User: A glutamate on one of this target's helices meets several binder residues at once. The target is a DUF6415 family natural product biosynthesis protein from Streptomyces, possibly a single domain, and the binder is a nanobody.

Target: MDRPPAATLDLVQRVSIDAVTISETISQALSMGVTPLDLDALVELDEELREHIALLLPEACETARHLAPADADVHRLRTRLSGIDQEARLPLPRVVFLAHVQVQLLARDCQWLLARHTAEGGR

Starting nanobody: QVQLQESGGGLVQAGGSLRLTCALSERSISLYSMGWFRQPPGKEREFVASLSATGAYTHYTDSVKGRFTISRDNAENTLYLQMNSLKTEDTAVYYCAARRLPRRMREEDVDYWGQGTQVTVSS

In silico complex, binder last:
Amino acid sequence: MDRPPAATLDLVQRVSIDAVTISETISQALSMGVTPLDLDALVELDEELREHIALLLPEACETARHLAPADADVHRLRTRLSGIDQEARLPLPRVVFLAHVQVQLLARDCQWLLARHTAEGGR
Amino acid sequence: QVQLQESGGGLVQAGGSLRLTCALSERSISLYSMGWFRQPPGKEREFVASLSATGAYTHYTDSVKGRFTISRDNAENTLYLQMNSLKTEDTAVYYCAARRLPRRMREEDVDYWGQGTQVTVSS
């Protein structure tokens, strides 16, 4: 039985993702301290993070759909994916500190999605 | 390799309209942040408009707001720039641009450029 080695499976990624640039957006958002916070900077990060999530989330949901539904780990995975989708649909608050909180939440979701993408493609 | 081909340029009187078209090959347009830049005679290339990969976000340079509209047709794999109320200062070579990531469009980060189409606005 001539199956390709595990390294060949890494070449079957569905979407070309620039993980370096997505990581930079995440790092920008998570390292942003209380100053200098302004709404324009948060709007820019918000847009970029939502666009990154839109790239990553469908792949993660597709992968989860093919897993055994009775598995408790699969249930937790699907619950988290649903939560990420719901959070990404909420509009950015117009108050700077609330906008900052939202951007941090999106960044953590994006980070988690990227880590899953990398683990699935990197193995 | 992704290729971009602009068309729709030409000569038009001030106050007139043109619609630029950019055909993207090899990959789905929805994987990219897309944009238009222009290079007026004797000047550096400057940003005109961008459309995020999801289509949810558009950005315009101030001098074209209200006159130019960026849009796309995913089925045709085509980006458009509708230019209304044209002015002589809109005279330039217009370039289609694509960036692999869902990130704000900046000239230094563009991954793929078209060859350009000339727009000439006469008074």
């Amino acid at each position: 039985m001539d199956r390709p080695p595990a390294a060949t499976l890494d070449l079957v990624q569905r979407v070309s993702i620039d993980a370096v640039t997505i990581s930079e957006t995440i790092s920008q958002a998570l390292s942003m301290g209380v100053t200098p916070l302004d709404l324009d900077a948060l709007v820019e990060l918000d847009e970029e993070l939502r666009e990154h999530i839109a790239l990553l989330l469908p792949e993660a949901c597709e992968t989860a759909r093919h897993l055994a539904p009775a598995d408790a780990d699969v249930h937790r995975l699907r619950t988290r994916l649903s939560g990420i989708d719901q959070e990404a649909r909420l509009p950015l608050p117009r108050v700077v500190f609330l906008a900052h909180v939202q951007v941090q939440l999106l960044a953590r979701d994006c980070q988690w999605l990227l880590a899953r993408h990398t683990a699935e493609g990197g193995r | 390799q992704v290729q971009l081909q602009e068309s729709g340029g030409g000569l038009v009187q001030a106050g007139g309209s043109l619609r630029l078209t950019c055909a993207l090959s090899e990959r789905s347009i929805s994987l990219y942040s897309m944009g238009w830049f222009r290079q007026p005679p004797g000047k550096e290339r400057e940003f005109v408009a961008s459309l995020s990969a999801t289509g949810a976000y558009t950005h315009y340079t101030d001098s074209v707001k209200g006159r130019f509209t960026i849009s796309r047709d995913n089925a045709e794999n085509t980006l458009y720039l509708q230019m209304n109320s044209l002015k002589t200062e809109d005279t330039a070579v217009y370039y289609c641009a694509a960036r692999r990531l869902p990130r704000r469009m900046r000239e230094e980060d563009v991954d793929y450029w078209g060859q350009g189409t000339q727009v000439t606005v006469s008074s």

How does the nanobody meet that glutamate?

Model: All structures and binding effects here are computed, not measured. The glutamate is target E51, which accepts hydrogen bonds from binder S52, A53 and T54 in CDR2, numbering sequentially along each chain. CDR3 arginines pair with target E24, E44 and E47. Each trial is compared with the best design so far, called the reference, and only improvements carry forward.

User: Would you expect the nanobody replacements A to W at position 53, L to R at 101 and P to I at 102 to loosen its hold?

Model: Yes, the predicted hold loosens. In the reference, A53's backbone bonds to target E51, L101 touches D18 and T21, and P102 rests against E51, H52 and L55. The variant has no reliable placement, so its new contacts are unknown.

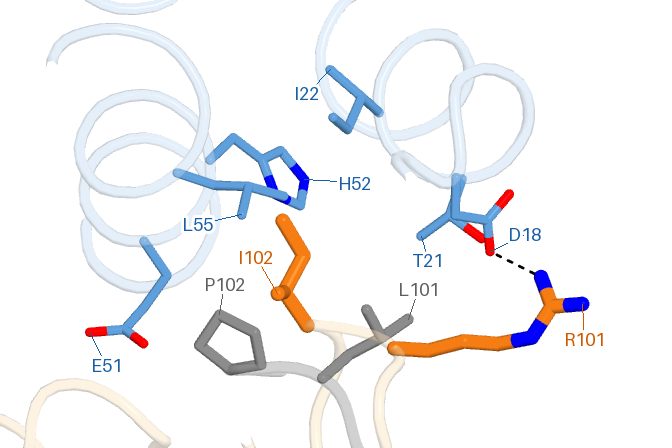
P to I at 102 and L to R at 101 near target D18, T21 and H52, with old side chains gray, new ones orange and target residues blue. Each close-up shows one of several predicted models, with close polar atoms joined by dashes; the discussion ignores those that don't recur across predictions.

User: What is the net effect of H to V at position 59, L to N at 101 and R to H at 103?

Model: A large predicted loss, with no dependable binding geometry. Valine cannot reproduce H59's hydrogen bond to target E47, and short, mostly neutral histidine is a poor substitute for R103's salt bridge to E24. Either could contribute, as could changing L101.

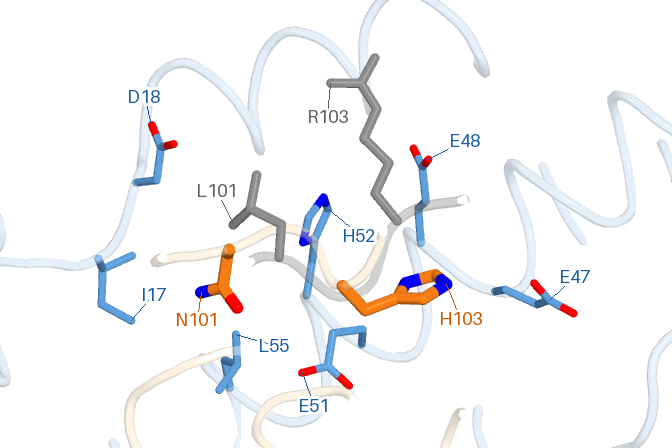
L to N at 101 and R to H at 103, with target D18, E48 and H52.

User: Is R to L at position 100 with P to H at 102 likely to gain or lose affinity?

Model: It is predicted to lose a great deal, and its placement is uncertain. R100 only grazes target D18, whereas P102 sits within the interface. Removing proline's ring may loosen CDR3, and the lost positive charge may matter too.

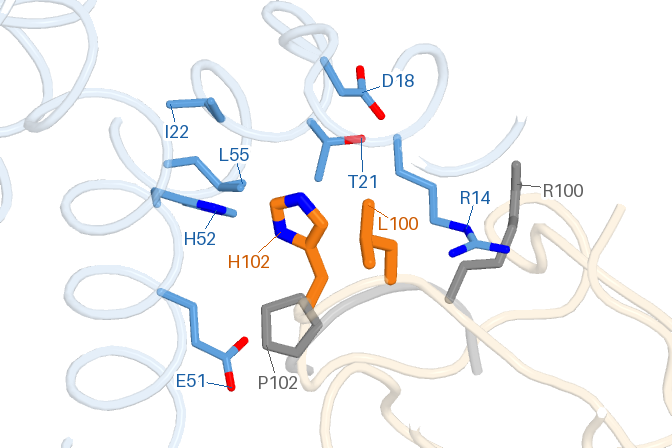
P to H at 102 and R to L at 100, with target D18, H52 and L55.

User: True or false: T to S at position 54 with P to I at 102 changes binding very little.

Model: False; predicted binding deteriorates sharply, and no credible arrangement emerges. Serine retains the hydroxyl that T54 offers target E51 but lacks its methyl group, while isoleucine frees the backbone that proline constrains. Their effects cannot be separated.

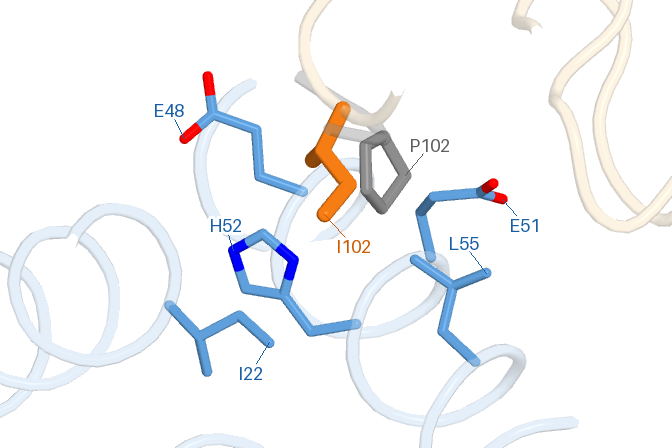
P to I at 102, with target E51, H52 and L55.

User: Predict how A to I at position 53, A to I at 56 and L to N at 101 affect complex formation.

Model: It is predicted to be favoured, and this becomes the reference. I53 keeps the backbone bond to target E51, I56 brushes E51 and A54, and N101 trades leucine's contact with D18 for a hydrogen bond to T21. The binder shifts, bringing T54 against target L55. N101 also appears in a much poorer trial, so it guarantees nothing alone.

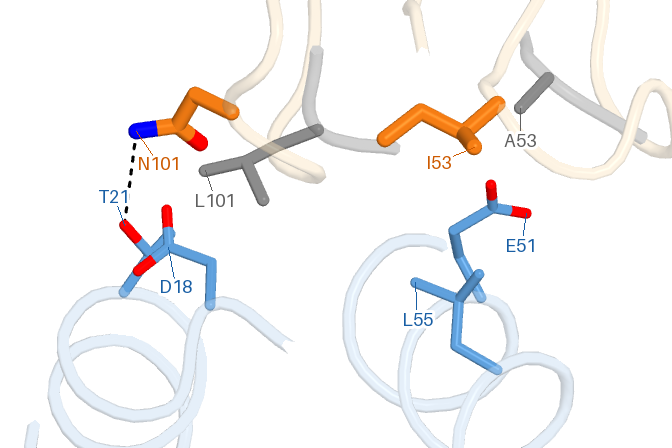
L to N at 101 and A to I at 53, with target D18, T21, E51 and L55.

User: Are S to K at position 52, Y to F at 57 and P to N at 102 deleterious?

Model: Yes, strongly so in the prediction. K52 touches target E51 without serine's hydrogen bond, while F57 keeps tyrosine's contacts. N102 bonds to E51 but abandons D18, T21 and H52. The binder moves, and I53 loses its bond to E51, suggesting that geometry matters more here than simply adding opposite charge.

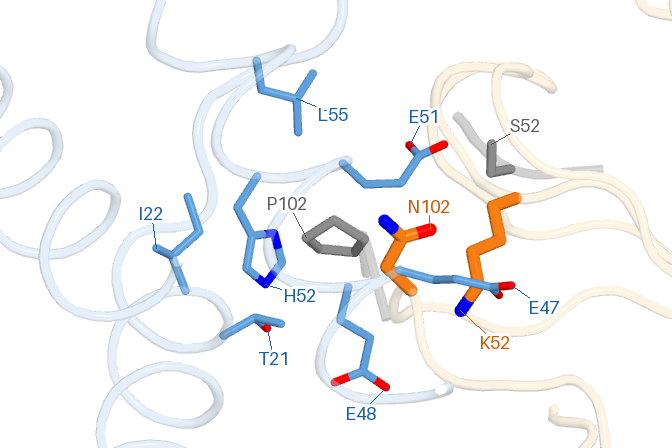
P to N at 102 and S to K at 52, with target T21, E51 and H52.

User: Would S to Y at position 30 with L to N at 31 loosen the hold?

Model: No, the predicted hold tightens, and both join the reference. These CDR1 positions previously make little contact. Now Y30 lies against target Q13 and V15, and N31 hydrogen-bonds to the backbone of S16, plausibly extending the interface onto a target loop.

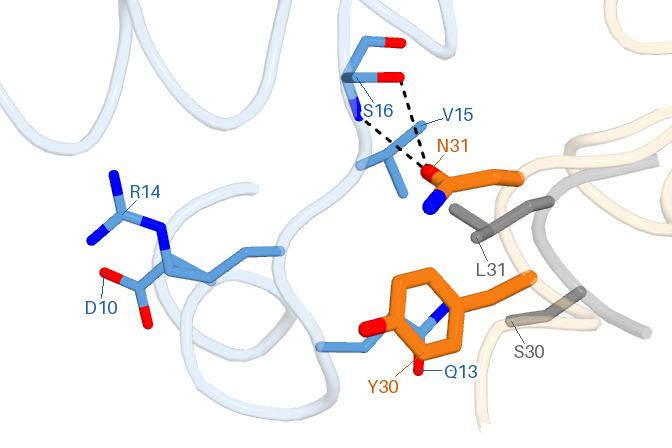
L to N at 31 and S to Y at 30, with target Q13, V15 and S16.

User: What is the net effect of Y to N at position 30, I to R at 56 and P to I at 102?

Model: A large computed loss. N30 keeps target V15 but loses Q13, and R56 only skims the helix. I102 reaches I22 and L55, yet the binder shifts and CDR2 sheds contacts with E47, R50 and A54. Those losses may outweigh the new hydrophobic contacts.

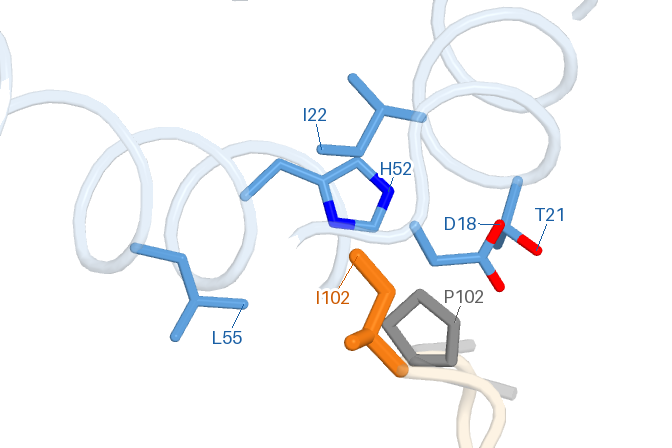
P to I at 102, with target T21, I22, H52 and L55.

User: Assess whether Y to L at position 30 with T to I at 54 gains or loses affinity.

Model: A steep loss is predicted. L30 meets target L11 instead of Q13 and V15. I54 preserves threonine's packing and backbone bond but has no hydroxyl for E51, which may leave that carboxylate less well satisfied.

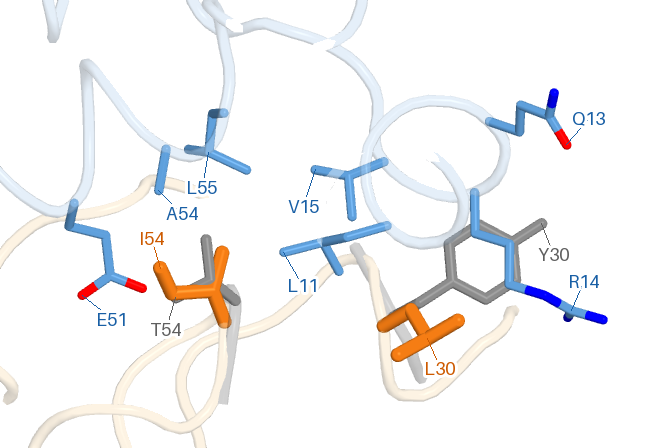
T to I at 54 and Y to L at 30, with target L11, V15 and E51.

User: True or false: T to P at position 54 with Y to L at 57 makes little difference.

Model: False; modelled binding worsens greatly, with no trustworthy placement. Proline has neither the backbone NH nor the hydroxyl that T54 can offer target E51. Leucine lacks the broad ring that Y57 lays across E47, R50 and E51.

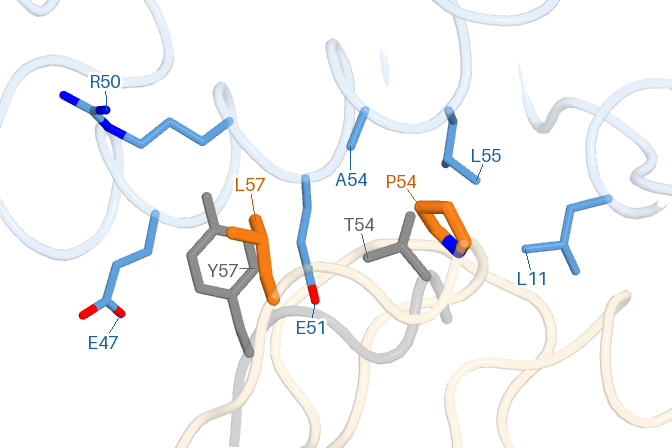
T to P at 54 and Y to L at 57, with target E47, R50 and E51.

User: What do Y to T at position 30, T to A at 54 and R to H at 104 do to complex formation?

Model: It is predicted to be strongly disfavoured. T30 scarcely reaches target V15, and binder A54 loses the side-chain bond to E51. H104 bonds to E47 but gives up arginine's salt bridge to E44. All three remove interactions, so blame is uncertain.

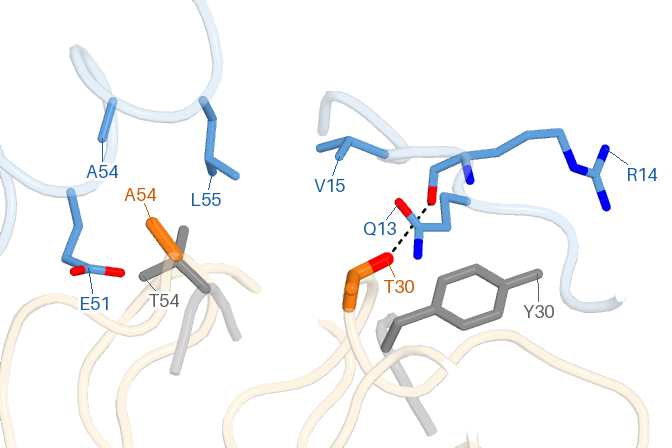
T to A at 54 and Y to T at 30, with target Q13, V15 and E51.

User: Is N to D at position 31 with R to H at 100 deleterious?

Model: Yes, by prediction. D31 keeps the bond to target S16's backbone, but H100 loses the bond that R100 makes to S16 in this reference. Both also make the binder more negative, which probably suits this acidic site poorly.

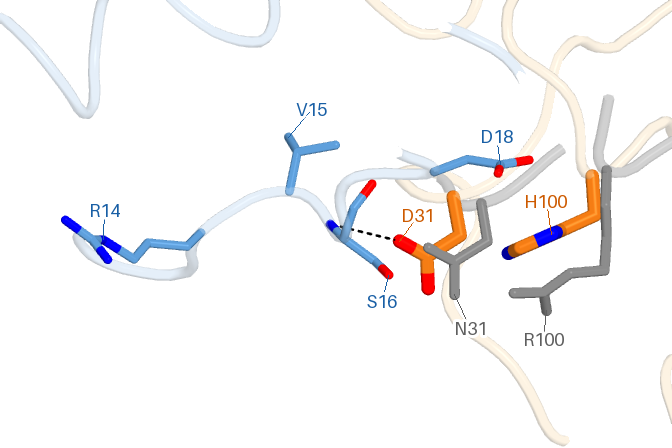
N to D at 31 and R to H at 100, with target S16 and D18.

User: Would you expect Y to K at position 30 with Y to R at 57 to loosen the hold?

Model: Yes, the computed hold is far looser. K30 only brushes target Q13 and R14. R57 forms a salt bridge with E51 but sits near the positive R50, and I53 loses its backbone bond to E51. Repulsion and lost aromatic packing may outweigh the new pairing.

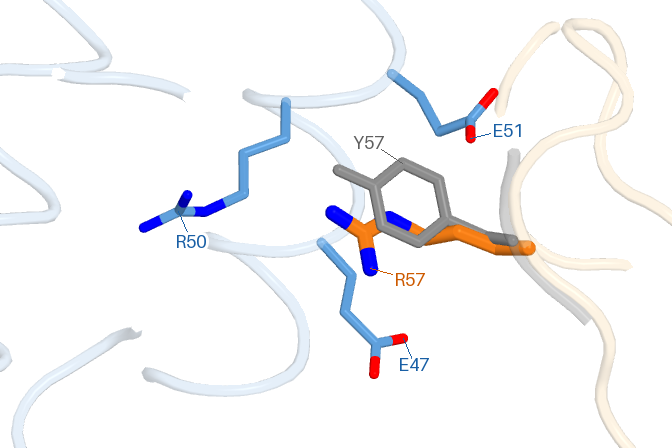
Y to R at 57, with target E47, R50 and E51.

User: What is the net effect of N to R at position 101 with V to I at 110?

Model: A predicted net loss. N101 touches the target only lightly in this reference, whereas R101 bonds to T21 and pairs with E24. Position 110 makes no lasting contact either way. Binder R103 also turns to E24, losing its bond to Q28 and packing against T25, so the new salt bridges may displace better contacts.

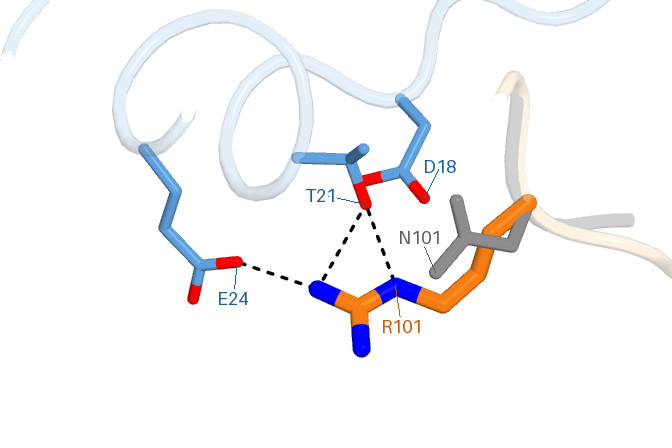
N to R at 101, with target D18, T21 and E24.

User: Is affinity likely to rise or fall with N to Y at position 31, T to F at 54 and R to Q at 103?

Model: It is predicted to fall sharply, and the variant cannot be placed reliably. Bulky rings replace the small groups bonding to target S16 and E51. Neutral glutamine also cannot reproduce R103's salt bridge with E48.

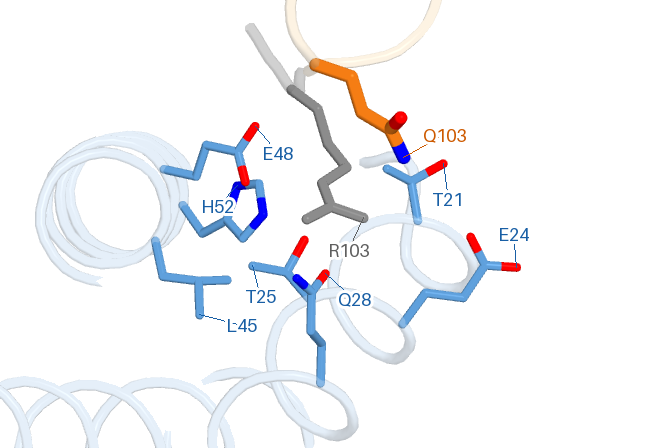
R to Q at 103, laid onto the earlier design's pose, with target T25, Q28 and E48.

User: True or false: R to S at position 99 with D to Y at 109 changes binding very little.

Model: False; predicted binding improves, and this becomes the reference. Neither position steadily touches the target before or after, so contacts do not explain the gain. An effect on CDR3's shape is possible but unproven.

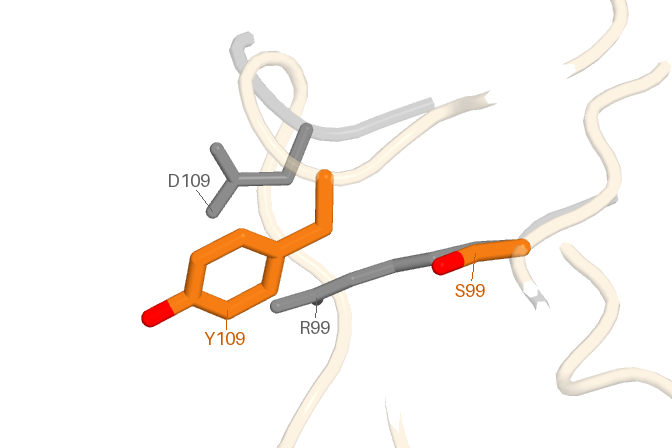
R to S at 99 and D to Y at 109, with no target residue close enough to draw.

User: Predict the outcome of Y to N at position 57 with R to L at 104.

Model: Complex formation is predicted to be heavily disfavoured. N57 bonds to target E47's backbone but loses the ring's broad packing. L104 still touches E44, without the salt bridge or the backbone bond to E48, and neighbouring R103 lets go of T25.

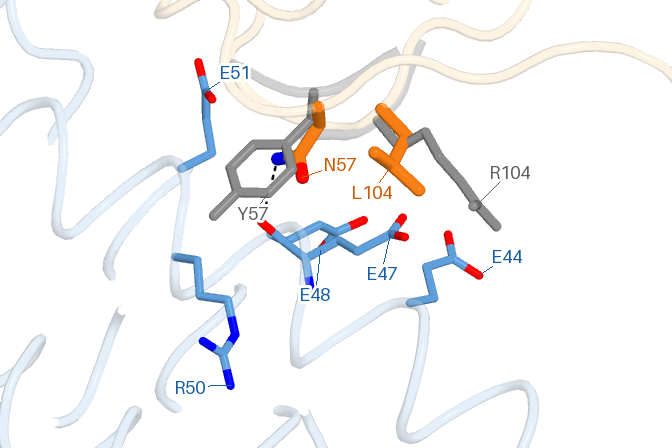
R to L at 104 and Y to N at 57, with target E44, E47, E48 and R50.

User: Which design is best overall?

Model: The current reference, predicted to bind far better than the start, with a confidently modelled interface. It carries the replacements Y30, N31, I53, I56, S99, N101 and Y109.

Final nanobody: QVQLQESGGGLVQAGGSLRLTCALSERSIYNYSMGWFRQPPGKEREFVASLSITGIYTHYTDSVKGRFTISRDNAENTLYLQMNSLKTEDTAVYYCAASRNPRRMREEYVDYWGQGTQVTVSS

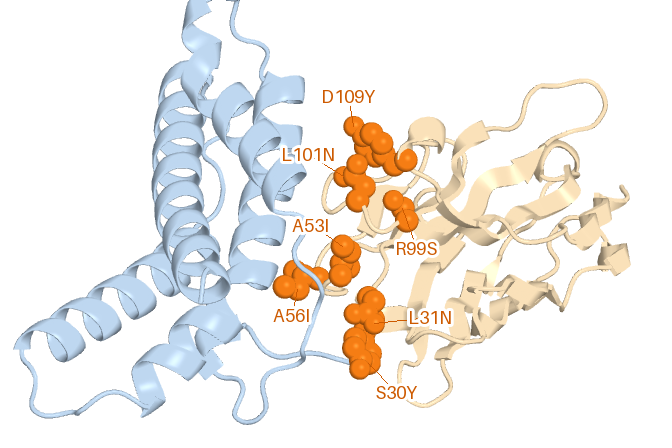
The whole final complex, with the target pale blue, the binder pale orange and side chains that differ from the start as orange spheres.

User: What does this target want from a binder?

Model: The predictions favor hydrogen-bond donors around target E51: small hydroxyl side chains at binder positions 52 and 54, plus the backbone at 53 and 54. They favor an aromatic ring at 57 across E47, R50 and E51, and proline at 102 against D18, T21 and H52. Long, positive arginines suit 103, reaching T25, Q28 and E48, and 104, reaching E44. Y30 and N31 help as a pair, though neither is among the final model's main contacts.

Every trial changes several residues, so these preferences are inferences. They argue against removing T54's hydroxyl, P102's ring or either anchoring arginine, and against adding positive charge beside target R50 or wherever it disrupts existing bonds.